Designing a minibinder against a Francisellaceae acetyltransferase

The starting design is an 86-residue minibinder directed at ribosomal-protein-alanine acetyltransferase from Francisellaceae.

Target sequence: MQISLLDNSFFTRVVELIRLSDNDFSWSDKQILESLNKDLTIGLFENKKLLAVAIFSKIFDTAELLYICVDISKHNNGFGFKLLKDSIYYLAQQQIKEIFLEVDINNHSAIKLYQKLNFKKISLRKNYYQKADGSQSDAIIYQLSILNANSFYLNYKSSIGI

Starting design: PAYKPDDEDDEEREFRRYLRMLDFLKLAPYPSREAKLEALRKFIVEYMKRFGFSEEAMDMTLRYLRARGGDVSAVKEVLRELFARR

In silico complex, binder last:
Amino acid sequence: MQISLLDNSFFTRVVELIRLSDNDFSWSDKQILESLNKDLTIGLFENKKLLAVAIFSKIFDTAELLYICVDISKHNNGFGFKLLKDSIYYLAQQQIKEIFLEVDINNHSAIKLYQKLNFKKISLRKNYYQKADGSQSDAIIYQLSILNANSFYLNYKSSIGI
Amino acid sequence: PAYKPDDEDDEEREFRRYLRMLDFLKLAPYPSREAKLEALRKFIVEYMKRFGFSEEAMDMTLRYLRARGGDVSAVKEVLRELFARR
């Protein structure tokens, strides 16, 4: 399994992955295409099949994880973890010092994933998400500092015998 | 909310992303007040250079940040005014 940067030639495959795997994602197809043109989109592949996608915005040495989606048929196989871990390594090589994200407090699986990757909670935004049913939910703000990216990478390679 | 192509150009989109990132940097932990001010100063300088703001506008913004003790909300108002006037 490998990560790759996605340009707009992947538009149809990215849209298909998202629409089959995440009914609640509110971006239109046009917004997804715009994001592929202007944001940093990373895909996880197995034998040319797109399994997962992560969308980052990058400003100088700082990034935000805007969205992550794993093929619904591939949940619980560690693909979200693999995608984000390898993406963090890539961003560290691009001199990124910090990654931020926002997550619905009720998204327990994503929260577990971010905690496993050593993201730290830095804030809570009350009633941040407005749901279609009129209810609201809080957002957790997570931050990852990549101050020792080379040390993290060296420990990672040692743990898998590279 | 849904994107409206006629209501937002690339420069406005990038400016909003910049202001959003300033909010995150405000929330991040720093070892000291001085470290926080330096991180914010560096981020503001890099952005203002990218968008071609004058050295005078940059100096004013940085003096304001320092005078406000790193108050990002106050600095964002200055940045919005500068962006609107360019």

Every structure and outcome here is a computed prediction, with nothing measured in a laboratory.

The binder lays its first helix across the target. Its D10 forms a salt bridge with target K38, its R13 and R17 with target D39, and its R20 with target E64 and E102. Binder M21, F24, L25 and A28 gather around target F100, while F43, E46, Y47 and R50 of the second helix meet target F60. Each variant is made from the best design so far.

Variant 1. M21Q+F24K+E46R yields a binder predicted to grip the target far less firmly than the starting design. Beforehand, M21 rests on target T62, A63 and F100, F24 on target E64, F100, E102 and I141, and E46 on target F60. The variant cannot be placed reliably. Losing two hydrophobic side chains is a plausible cause, but the three effects cannot be separated.

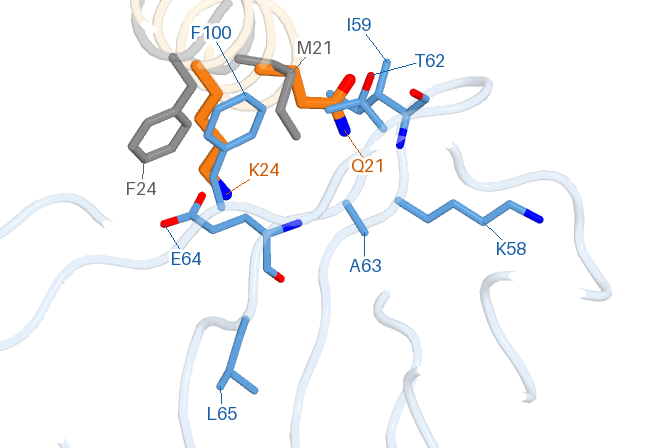
F24K and M21Q overlaid on the earlier pose near target T62, E64 and F100, with old side chains gray, new ones orange and target residues blue. These views use one predicted model apiece and draw its polar contacts as dashes; the text goes by what most predictions agree on, which may be fewer bonds.

Variant 2. R17W seems to hurt predicted binding. In the first helix, arginine pairs with target D39 and touches S57. Tryptophan gives up the salt bridge and lies against target S57, I59, E64 and L66. Its bulky ring may suit this partly polar site poorly, despite the wider contact.

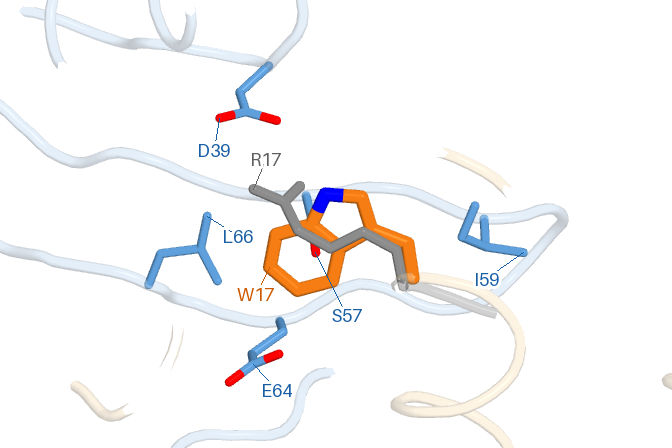
R17W beside target D39, S57, I59, E64 and L66.

Variant 3. Here M21E sharply lowers predicted binding. Methionine sits against target T62, A63 and F100, whereas glutamate leaves the binder with no dependable placement. A likely reason is the cost of burying a negative charge close to target E64.

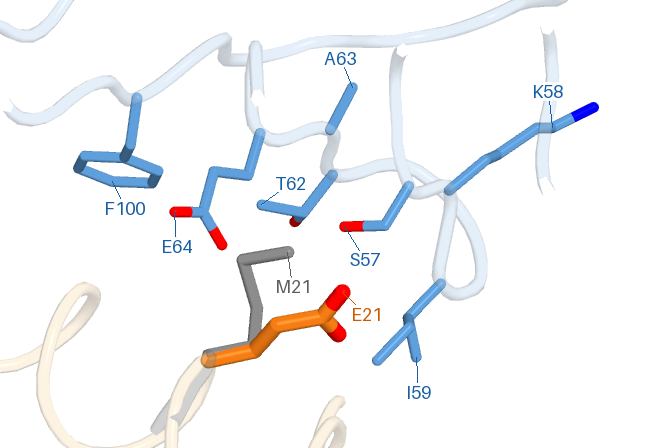
M21E overlaid on the earlier pose, among target T62, A63, E64 and F100.

Variant 4. R13E+F24R+R50F brings a steep decline in expected affinity. Position 13 loses its salt bridge to target D39, and position 50 leaves target F60. R24 still reaches target F100 and I141 and pairs with E64 and E102, but it also approaches the positive R125. The new salt bridges do not rescue the combination, perhaps because repulsion and the loss of the aromatic ring outweigh them.

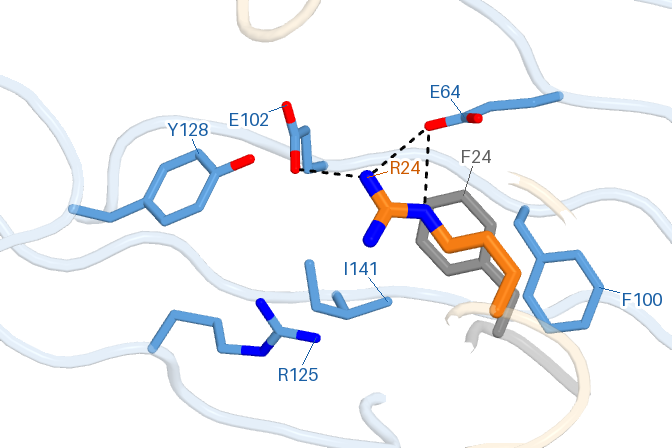
F24R among target E64, F100, E102, R125 and I141.

Variant 5. With D10N+R17P, predicted binding holds. The salt bridges from these first-helix positions to target K38 and D39 disappear, and proline only grazes target S57 and I59. Neither bridge appears essential. The starting design remains the best so far.

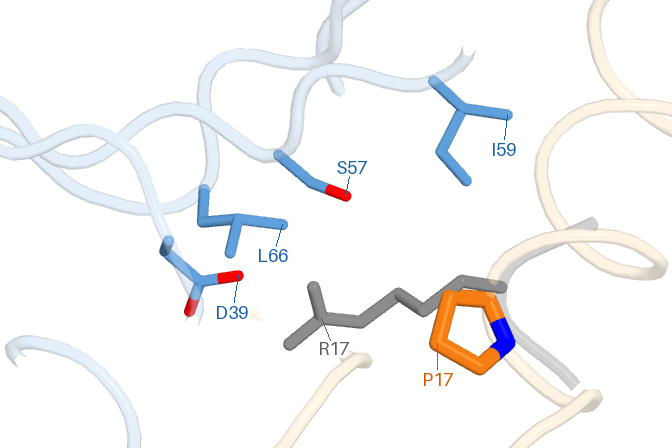
R17P near target D39, S57, I59 and L66.

Variant 6. R13S yields a binder expected to grip about as firmly as before, and it is not kept. Serine gives up the bridge to target D39 and just brushes K38. Elsewhere, binder Y3 and K4 settle on target W27 and S26, possibly offsetting this loss and others along the first helix.

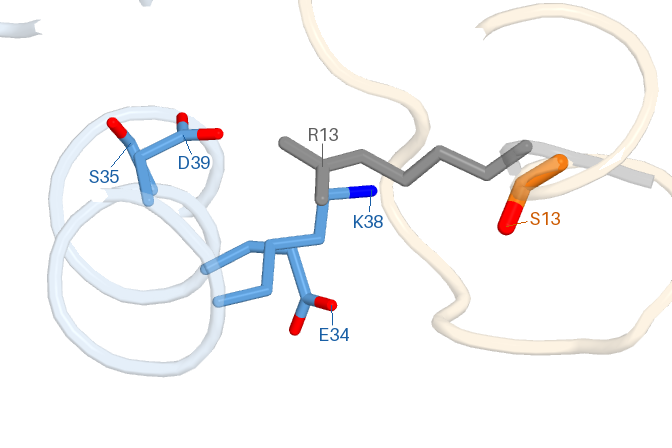
R13S beside target E34, S35, K38 and D39.

Variant 7. R20F+L25F seems to hurt modelled binding badly. In the starting design, R20 pairs with target E64 and E102, and L25 leans on target F100. No trustworthy arrangement emerges for the variant. Phenylalanine at 20 cannot balance the two acids, and a ring at 25 may crowd its neighbours, so either could be responsible.

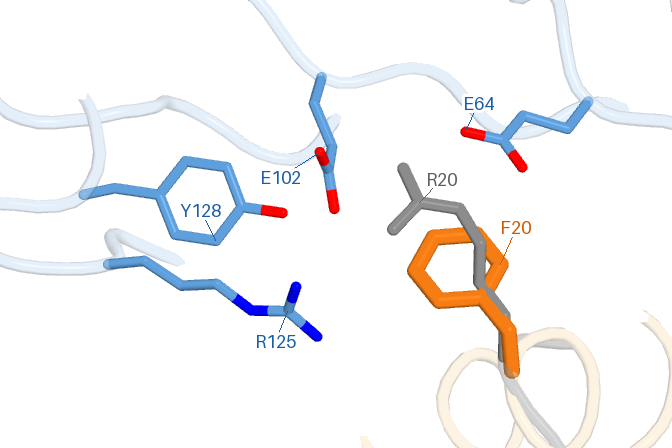
R20F overlaid on the earlier pose, near target E64, E102, R125 and Y128.

Variant 8. Here R17H raises predicted binding and is carried forward. Histidine replaces the salt bridge to target D39 with a hydrogen bond, keeps the contact with S57 and adds I59 and L66. Binder Y3 also meets target W27. Set beside the tryptophan result, this suggests that a compact, polar ring fits the site better than a large one.

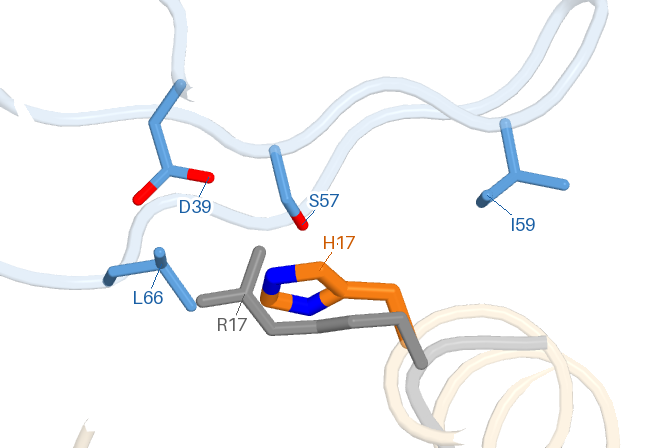
R17H beside target D39, S57, I59 and L66.

Variant 9. A2P+M21H improves expected affinity over the best design so far, and both mutations are kept. In the binder's opening loop, proline retains alanine's contact with target Y128 and adds Y129, while P1 gains a backbone hydrogen bond to target Y128. H21 leaves target F100 but stays on T62, A63 and E64, reaches K58 and I59, and hydrogen-bonds to S57 and T62. Histidine may satisfy these hydroxyl-bearing residues without the charge that glutamate brings, although the gain cannot be assigned to either mutation alone.

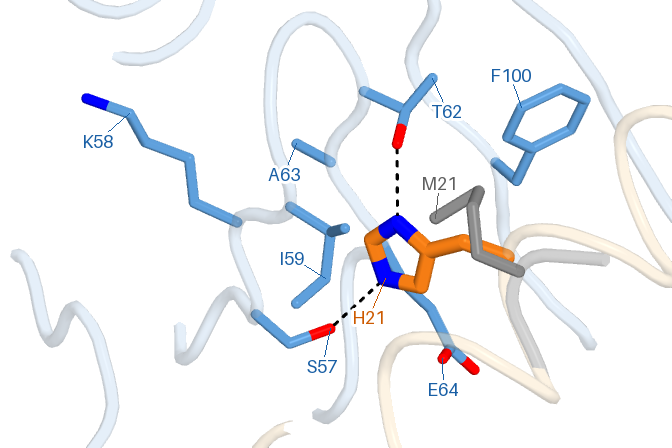
M21H among target S57, I59, T62, E64 and F100.

Variant 10. With K4E, computed binding holds, and the mutation is set aside. This loop position loses its hydrogen bond to target S26, stays against W27 and Q31, and forms a backbone hydrogen bond to Q31. The binder's tip shifts from target Y128 and Y129 toward target F25, W27 and Y67, suggesting that the loop has comparable ways to lie.

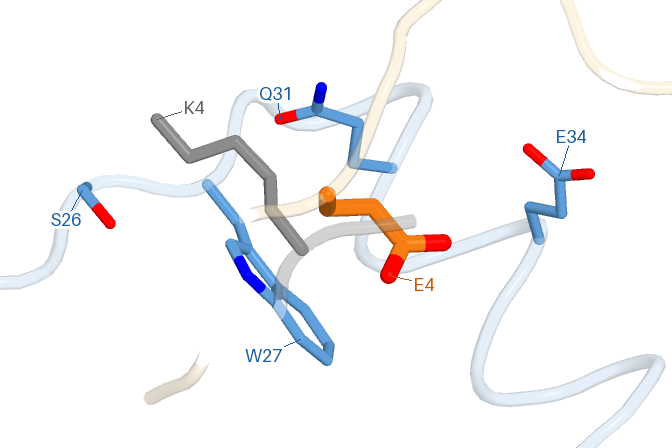
K4E near target S26, W27, Q31 and E34.

Variant 11. D6E+L25I+Y47I yields a binder predicted to grip far less firmly. Loop position 6 only skims the target before and after. I25 keeps target F100 but loses T62, and I47 loses tyrosine's contact with target F60. Both binder histidines at the interface also shed some packing. Isoleucine branches close to the backbone and may disturb how these helices sit.

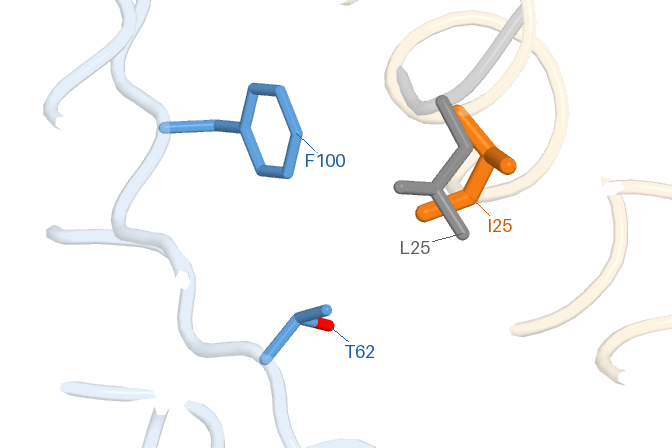
L25I beside target T62 and F100.

Variant 12. Y18W+Y30R+G70T seems to help predicted binding, and all three mutations are carried forward. In the first helix, W18 puts a larger ring on target I59 and F60, where tyrosine lay. Loop position 30, previously without a steady partner, now forms a salt bridge with target E98. Position 70 stays off the interface. Binder D23 and R68 also reach target R125, while binder Y47 and R50 leave target F60. Broader hydrophobic cover and new charge pairs are plausible contributors, but none is tested alone.

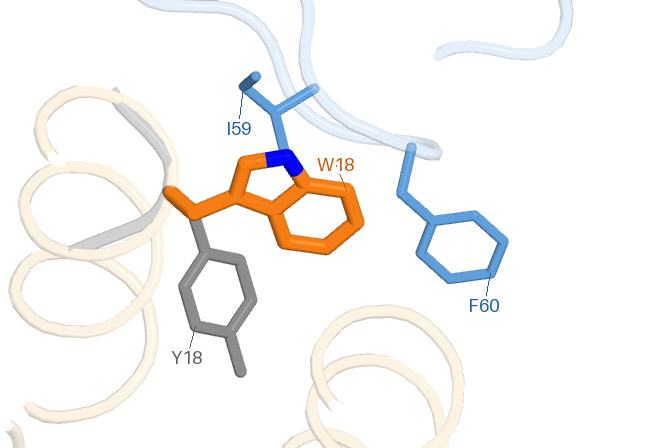
Y18W against target I59 and F60.

Variant 13. Here K42R keeps modelled binding steady and is not retained. In the second helix, lysine scarcely reaches target F60. Arginine rests on it and pairs with target D61, but also nears target K97, so attraction and repulsion may cancel.

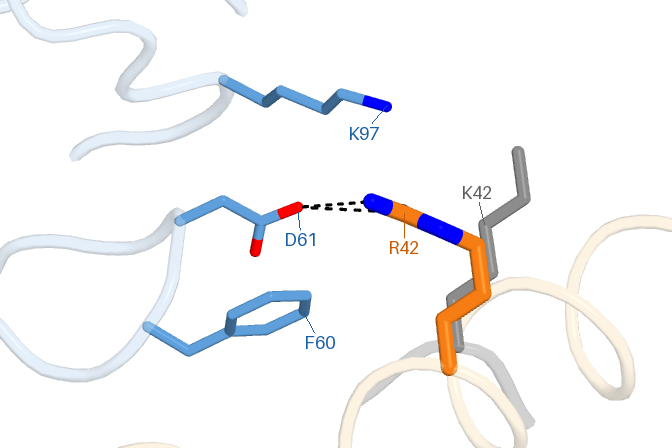
K42R beside target F60, D61 and K97.

Variant 14. K4E+E46Q+Y47I brings a large decline in expected affinity. In the best design so far, K4 engages target S26 and W27, E46 touches target F60, and Y47 has no lasting target contact. The variant's placement is too uncertain for its contacts to explain the loss.

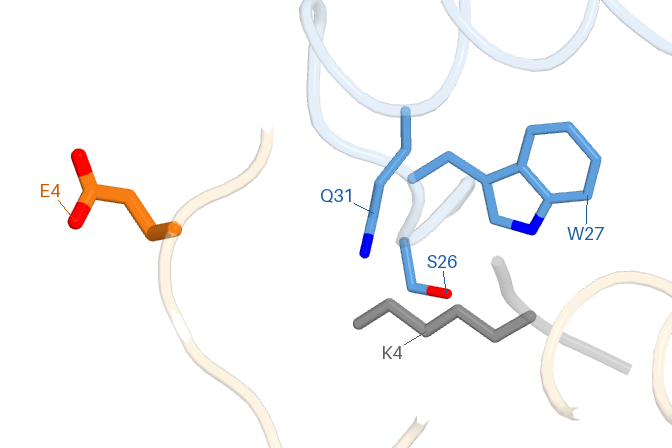
K4E overlaid on the earlier pose, near target S26, W27 and Q31.

Variant 15. With P2I+F24I, predicted binding worsens greatly. Position 2 moves from target Y128 and Y129 to target F25, W27 and Y67. Where F24 spans target E64, F100, E102 and I141, isoleucine reaches only F100, and binder H17 and H21 lose some packing too. The smaller side chain probably underfills the site, though the loop change may share the blame.

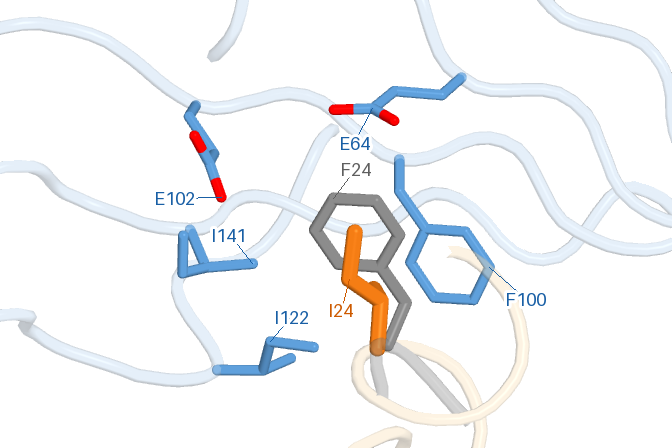
F24I among target E64, F100, E102 and I141.

Variant 16. E46Q+R68K yields a binder predicted to grip about as firmly as the best design so far, and neither mutation is kept. Glutamine lies on target F60 as glutamate does. In the third helix, lysine preserves both the contact with target R125 and the like charge beside it, so the local chemistry changes little.

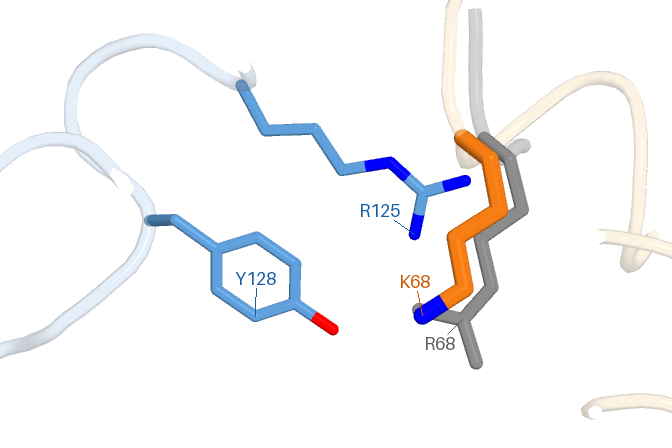
R68K near target R125 and Y128.

Variant 17. E46Q+Y47I seems to hurt computed binding. Position 46 still touches target F60, and position 47 has no steady target partner either way. The losses lie elsewhere, as binder K4, R13 and H17 give up contacts with target S26, D39 and L66, respectively. Since E46Q is tolerated in variant 16, Y47I is the likelier cause, perhaps because tyrosine supports the binder's own fold. Variant 14 differs only by K4E and suffers a larger loss, so a mutation that is neutral in one setting may be costly in another.

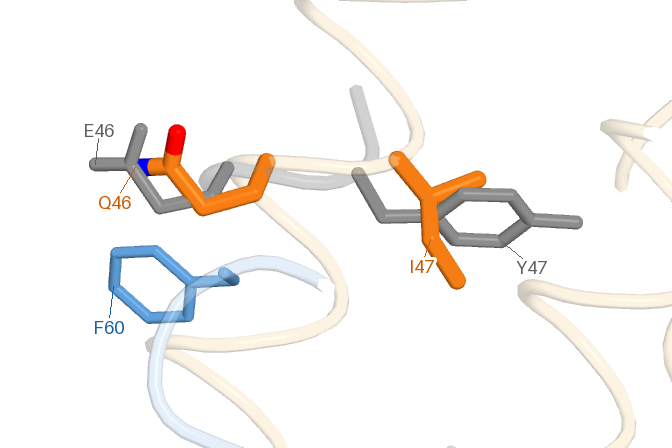
E46Q and Y47I near target F60.

Variant 18. Here D6E+K42R keeps predicted binding steady, and the pair is not adopted. Neither acid at loop position 6 holds on to the target. R42 again pairs with target D61 while lying close to K97, consistent with the trade-off in variant 13.

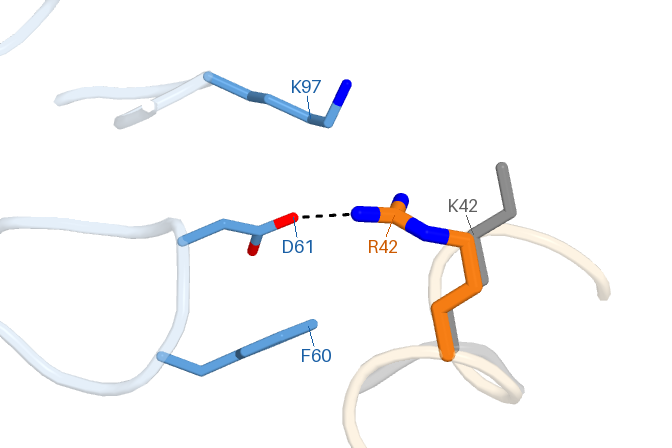
K42R with target F60, D61 and K97.

The best design overall is variant 12, which carries A2P+R17H+Y18W+M21H+Y30R+G70T and is predicted to bind far better than the starting design, with a confidently modelled interface.

Final design: PPYKPDDEDDEEREFRHWLRHLDFLKLAPRPSREAKLEALRKFIVEYMKRFGFSEEAMDMTLRYLRARGTDVSAVKEVLRELFARR

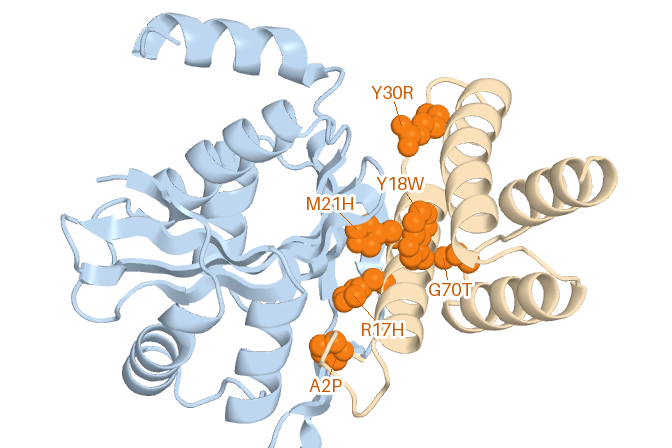
The final complex, with the target pale blue, the binder pale orange and side chains that differ from the start shown as orange spheres.

The predictions favor a binder whose first helix matches the mixed chemistry of the target's strands. Histidine suits position 17, against target S57, I59 and L66, and is the only gain traced to a single mutation, although its hydrogen bond to target D39 does not persist in the final model. The favored design also has a hydrogen-bonding histidine at 21 for target S57 and T62, a positive side chain at 20 for target E64 and E102, and phenylalanine at 24 and leucine at 25 over target F100. Aromatic rings at 18 and 43 cover target I59 and F60. Around this core, proline at 2 meets target Y128 and Y129, and arginine at 30 pairs with target E98.

The predictions argue most directly against glutamate at 21 and tryptophan at 17. On the evidence of combined mutations, they also disfavor replacing the ring at 24, putting phenylalanine at both 20 and 25, and putting isoleucine at 47. Salt bridges from binder positions 10, 13 and 42 appear to add little predicted affinity, so the fit of the first helix deserves priority.